A leucine on a helix near the target's C-terminus sits at the heart of this binding site, with nonpolar side chains on one flank and charged ones on the other. The target is a DUF484 domain-containing protein from Oceanospirillales, and its designed partner is an 83-residue helical minibinder.

Target sequence: MENARRNDQLFGKSRRLVLALVGARNWLDAQAALDDSLRSDFGVDAWAMLHFTERQLEHPLIAIRNTDKQRSVHRLFKGHRAICGQLPEADIAHLLGQEATECRSVAAAQIRGKDNLGVLTVASEDPGYYRSSMDTLFLDYISDVLALRLPQIPVS

Starting binder: SEEVIEELREYLEENRGLVEVVADLVIAGGDEDDLVETLIYILIDRLINEGDSELGEELSENFDEYFEFFKEYIEEEVEKAQS

Here is the predicted structure of the unmutated complex.
Amino acid sequence: MENARRNDQLFGKSRRLVLALVGARNWLDAQAALDDSLRSDFGVDAWAMLHFTERQLEHPLIAIRNTDKQRSVHRLFKGHRAICGQLPEADIAHLLGQEATECRSVAAAQIRGKDNLGVLTVASEDPGYYRSSMDTLFLDYISDVLALRLPQIPVS
Amino acid sequence: SEEVIEELREYLEENRGLVEVVADLVIAGGDEDDLVETLIYILIDRLINEGDSELGEELSENFDEYFEFFKEYIEEEVEKAQS
Repeated sequence: MENARRNDQLFGKSRRLVLALVGARNWLDAQAALDDSLRSDFGVDAWAMLHFTERQLEHPLIAIRNTDKQRSVHRLFKGHRAICGQLPEADIAHLLGQEATECRSVAAAQIRGKDNLGVLTVASEDPGYYRSSMDTLFLDYISDVLALRLPQIPVS
Repeated sequence: SEEVIEELREYLEENRGLVEVVADLVIAGGDEDDLVETLIYILIDRLINEGDSELGEELSENFDEYFEFFKEYIEEEVEKAQS
């Protein structure tokens, strides 16, 4: 069964992420854990997470950005849980911020649990790197892990 | 019902990776009730949108009835991981 084999691969890589997130006592630690996992295990060129909250952090994070603009972000997904491919520059900037202007393909997944927590986006400078629904399956799994763990990280 | 419980058990087996993540988080000191609750909401969303929508709606509408089944399932997985 294709899903069982894919889950085994994702679980191995995600185990390292889960362990790192257990030790995260704040959002800076969570960002560091995500950065290491996504770049080292999943090989992404760039990533960002939009975190849907009205709360303001005292120190802005580079890759994790708080926003209360859920509707405009959800519109990009057109009813799907995840999307991938080459997106217009404005949509890439919306998901990844200005520093990702060199990215040519993206994969993005909604982080959904009890509440809609945000969107995780990964990107590549190679326009063909993220091109099919298979490319979002790992991100769906990581997003499920985040939906489980992020609510347990204290917000000050 | 027992028939619904068996369907939910089969679905949990189809989602072994996520079940094991939940167990790992519980072992690490996470709030078991919050983790089980979040797992159930993820599975409801998945069932309704990508799978058996009737099962997803049954689980959603009768959340409290099925919560203890999921909690016991996770507790068994936690014990397996620690033995």

That leucine is the target's L148, and the binder's second and third helices meet over it. Helix 2 also covers target F11, V18 and V22, while helix 3 reaches target R81, R112, K114 and D144. All structures and outcomes here are computed predictions, so real binding may differ.

Trial 1 makes the mutations E20Y+L25A in binder helix 2, where E20 rests on target F11 and L25 on target V22 and L148. The result is a large predicted loss, with no reliable placement of the binder. Alanine may leave a hydrophobic gap, though the tyrosine could also contribute.

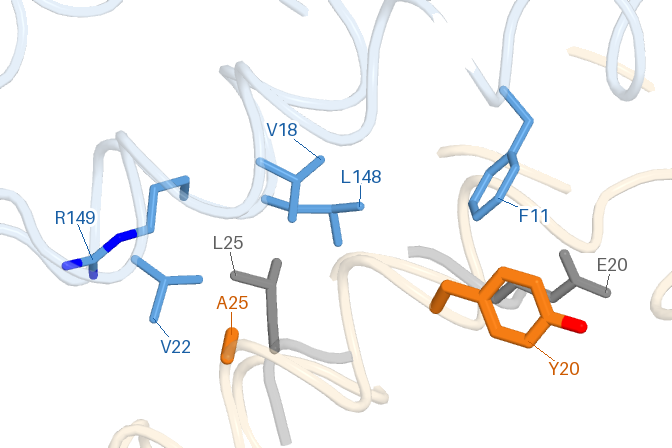
L25A and E20Y near target F11, V22 and L148, with old side chains gray, new ones orange and target residues blue. Throughout, dashed lines are the polar contacts of just the one model drawn; the text follows the consensus of the predictions, so the two can differ.

Trial 2 tries V21Y+L35V+R46Y. V21 nestles among target F11, V18 and V145, L35 meets target L148 and Q152, and R46 forms a salt bridge with target D144. The variant scores far below the start, and its binding mode is uncertain. Crowding at position 21 and removal of the charge pair are both plausible causes.

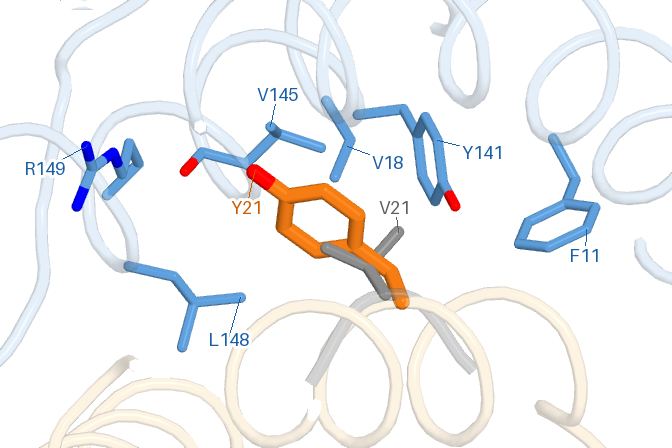
V21Y overlaid on the earlier pose, among target F11, V18 and V145.

In trial 3, V21Y+T38F+I42W, the same valine changes along with T38 and I42, which both lie against target L148. I42 also touches target D144. This set is predicted to destabilize the complex severely. No convincing arrangement emerges, perhaps because the aromatic rings need more room than the interface offers.

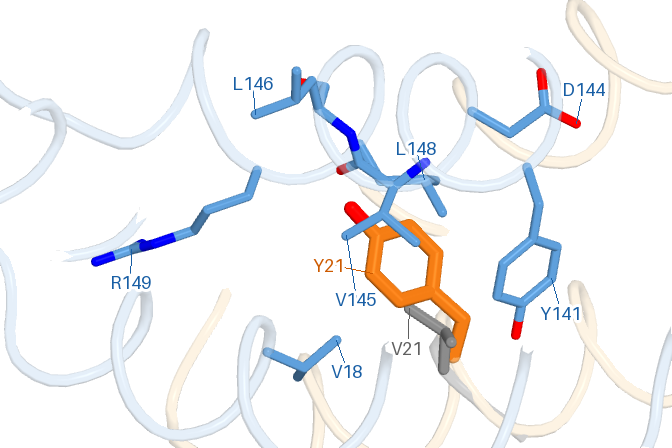
V21Y superimposed on the earlier pose, near target V18, V145 and L148.

Trial 4, D24F+I42H, changes an aspartate that grazes target F11 and V18, and the isoleucine over target D144 and L148. It scores below the start. H42 hydrogen bonds to target D144 and the backbone of target R112, binder D34 gains a hydrogen bond to target Q152, and F24 only brushes target V18 and V22. Position 42 no longer leans on the central leucine, and the new polar bonds may not repay that loss.

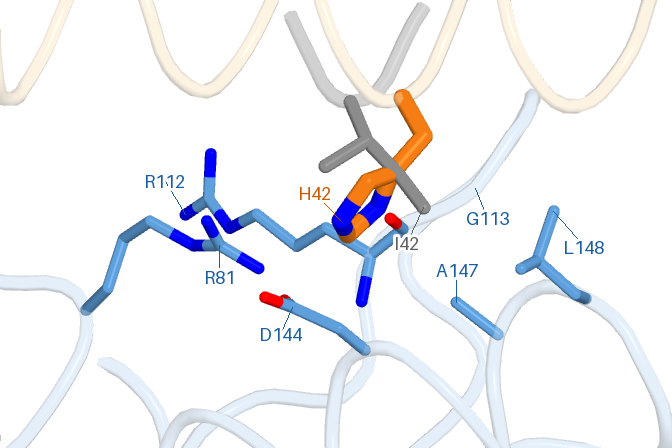
I42H beside target R112, D144 and L148.

Trial 5 combines D24E+L25A+F63V, altering that peripheral aspartate, the leucine on target V22 and L148, and a helix 5 residue with no stable target contact. A predicted loss follows. E24 and A25 merely skim target V22, and binder L18 slips off target D144, although the backbone of binder D31 gains a hydrogen bond to target Q152. Lost packing at position 25 would fit both this trial and the first.

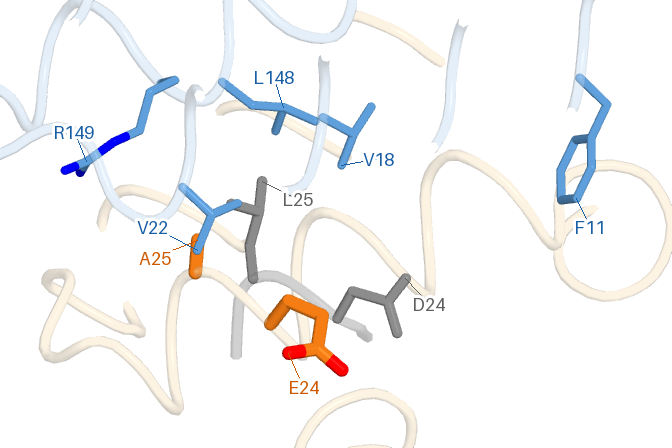
L25A and D24E with target V18, V22 and L148.

Trial 6 brings L18T+L39I+I42K. L18 and I42 both press against target D144 and L148, while L39 just reaches the latter. The predicted loss is large, leaving no dependable pose. Polar replacements probably make poor cover for the central leucine.

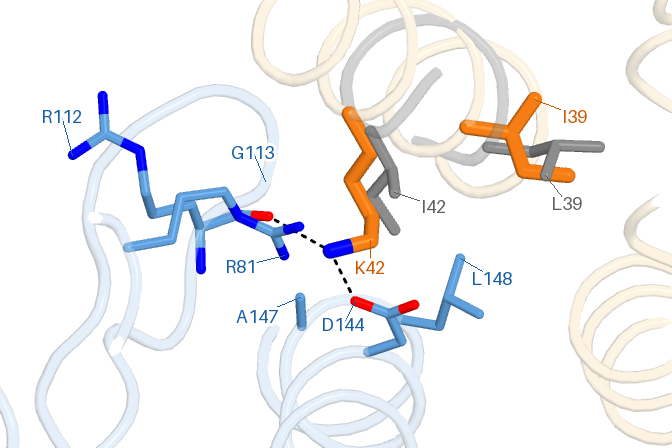
I42K and L39I near target D144, A147 and L148.

With A28Q+F63V+A81L, trial 7 changes an alanine touching target V22 and two helix 5 residues outside the interface. It scores far below the start and cannot be placed reliably. The contacts do not explain this, although the helix 5 mutations might disturb the binder's own fold.

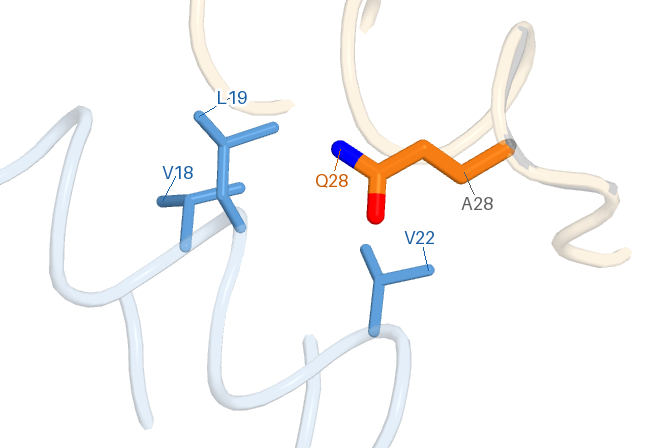
A28Q laid over the earlier pose, beside target V18, L19 and V22.

Trial 8 tests E14R+L35W+D45T. E14 has no regular partner, L35 sits on target L148 and Q152, and D45 pairs with target R112. The mutations are predicted to destabilize the complex greatly, and its geometry is unresolved. Tryptophan may be too bulky here, and threonine cannot keep the salt bridge.

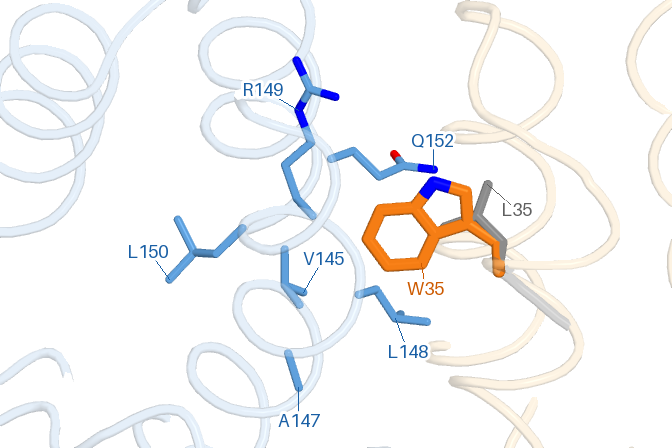
L35W mapped onto the earlier pose, near target L148, R149 and Q152.

Trial 9 is D31Y+Y41W+I42M. The loop residue D31 lightly touches target Q152, Y41 lies along target K114, and I42 covers target D144 and L148. This is a large predicted loss, without a trustworthy pose. Positions 41 and 42 keep their broad chemistry, so shape may matter, or the loop mutation may be responsible.

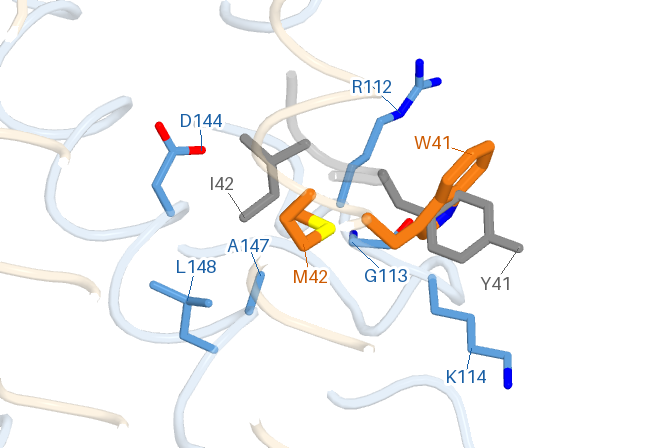
I42M and Y41W overlaid on the earlier pose, with target K114, D144 and L148.

Trial 10, V21Y+L39M+I42E, revisits the valine among target F11, V18 and V145 and two neighbors of target L148. It scores far below the start, with no clear docking. Glutamate could repel target D144. Every variant with V21Y has fared badly, which suggests a tight space, but none isolates it.

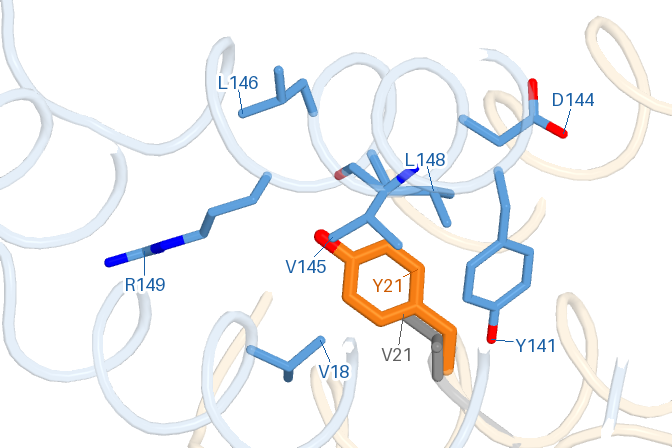
V21Y set onto the earlier pose, beside target V18, Y141 and V145.

Trial 11 introduces A28R+L43M+N49E. Of the old residues, only A28 has a steady contact, with target V22. The combination is predicted to stabilize the complex, and all three mutations carry forward into the best design so far. R28 stays on target V22, M43 remains off the interface, and E49 just reaches target R81. A longer side chain at 28 or charge attraction at 49 might help.

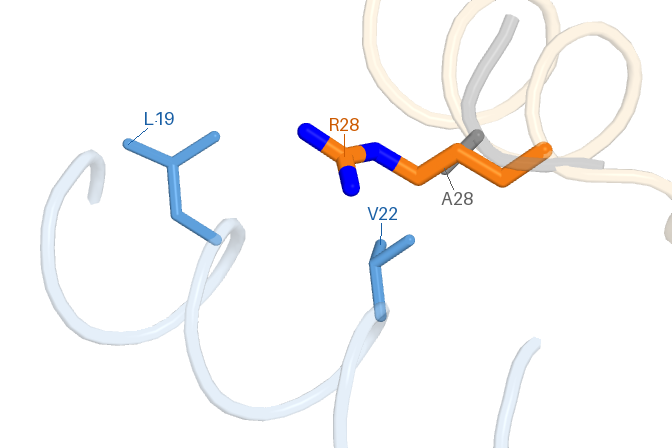
A28R next to target L19 and V22.

Trial 12 adds L35M+R46K. L35 rests on target L148, and R46 bridges to target D144 while sitting near the similarly charged target R81. The variant scores about level with the best design so far and is not kept. M35 contacts target L148 and Q152, K46 holds the bridge without the close like charge, and binder E49 hydrogen bonds to target H80. Both replacements seem to preserve the chemistry that matters.

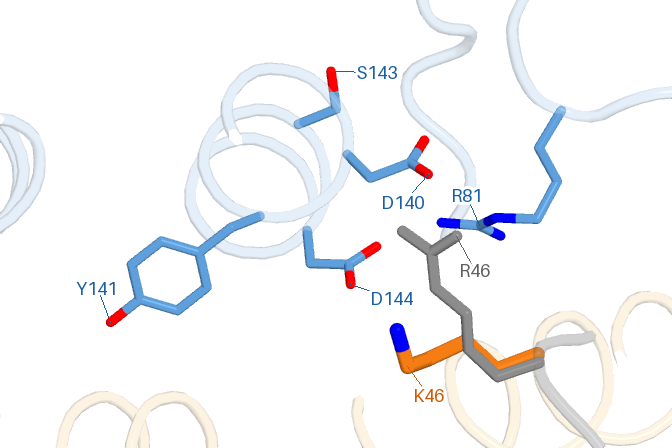
R46K with target R81 and D144.

Trial 13 applies D31Y+D34F+E37L. In the best design so far, D34 and the backbone of D31 hydrogen bond to target Q152, and E37 forms a salt bridge with target K114. The outcome is a steep predicted loss, with the binder's position uncertain. Trading these acids for largely nonpolar groups likely strips away useful polar contacts.

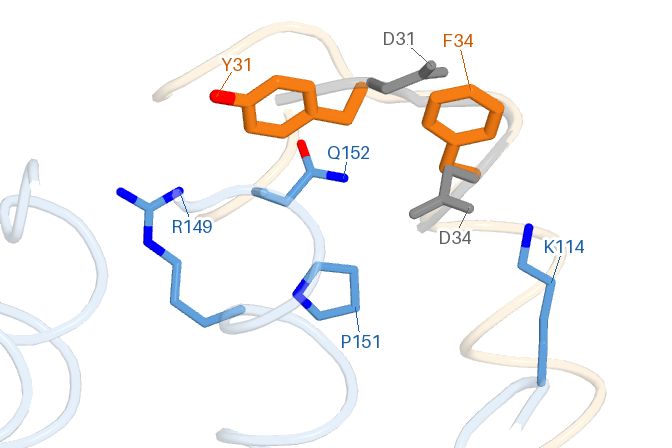
D34F and D31Y superimposed on the earlier pose, near target K114 and Q152.

In trial 14, E37Q+Y41Q+R46V replaces the salt bridge partners of target K114 and D144, plus the tyrosine against target G113 and K114. It scores far below the best design so far. No credible pose remains, possibly because the charge pairs and aromatic packing disappear together.

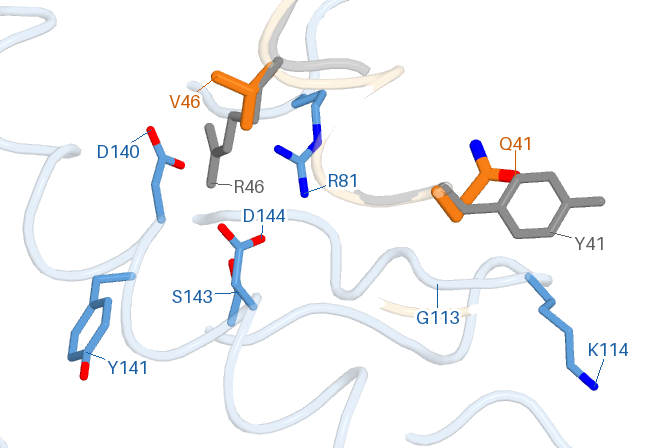
R46V and Y41Q laid over the earlier pose, with target R81, K114 and D144.

Trial 15 makes E20T+I44V+E76K. E20 now only grazes target F11, and the other two have no lasting target contact. This yields a predicted gain, and the set is kept. None of the new residues steadily touches the target, so the contacts offer no explanation.

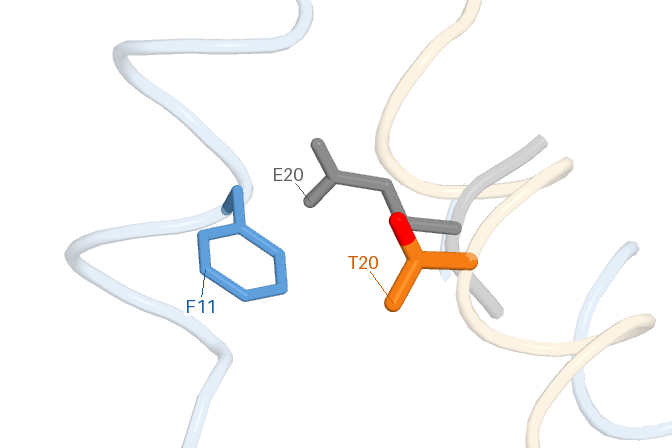
E20T beside target F11.

Trial 16 tries D24L+R28H, where D24 skims target V22 and R28 rests against it. The pair scores above the best design so far and is retained. H28 keeps that contact, while L24 lightly touches target F11, L19 and V22. New backbone hydrogen bonds link binder R16 and G17 to target N7, and G17 to target Y141. Removing charges beside this nonpolar patch may let helix 2 settle better, though neither mutation can be credited alone.

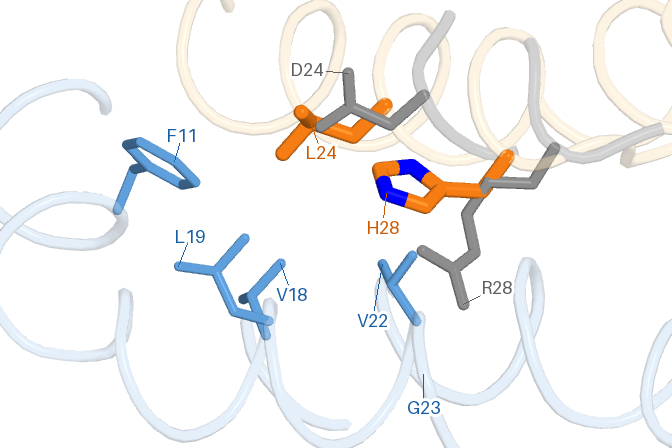
R28H and D24L near target F11, L19 and V22.

That variant is the overall best. It carries E20T+D24L+A28H+L43M+I44V+N49E+E76K and scores far above the start, with a confidently predicted interface.

Final binder: SEEVIEELREYLEENRGLVTVVALLVIHGGDEDDLVETLIYIMVDRLIEEGDSELGEELSENFDEYFEFFKEYIEKEVEKAQS

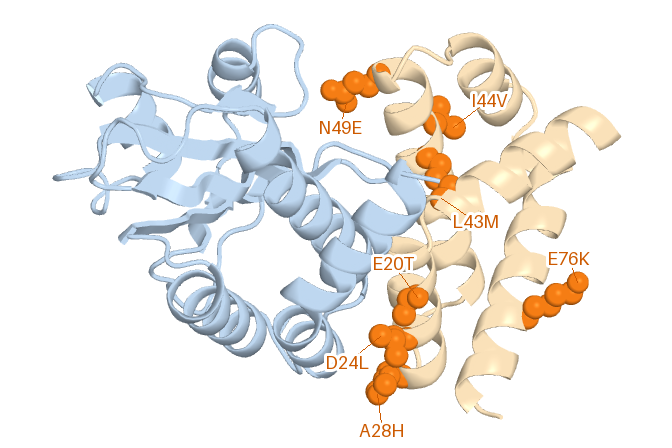
The final complex, with the target pale blue, the binder pale orange and side chains that differ from the start as orange spheres.

The predictions favor a binder with a snug, mostly aliphatic center: L18, V22, L25, L35, T38 and I42 along the helix bearing target L148, and V21 against target F11, V18 and V145. At the edge of that nonpolar patch, the best design uses T20, L24 and H28 in place of charged side chains, while the backbone of binder residues 16 to 18 hydrogen bonds to target N7.

On the polar flank, they favor complementary charges. Binder D34 and E37 pair with target K114, which also supports binder Y41. Binder D45 and E49 face target R81, with D45 also reaching target R112, and arginine or lysine at binder position 46 meets target D144. Binder D34 and the D31 backbone hold target Q152.

Because the mutations come in groups, the cautions are inferences. The predictions disfavor bulky aromatics in the center, alanine at 25, polar residues at 42, and the removal of helix 3's salt bridges.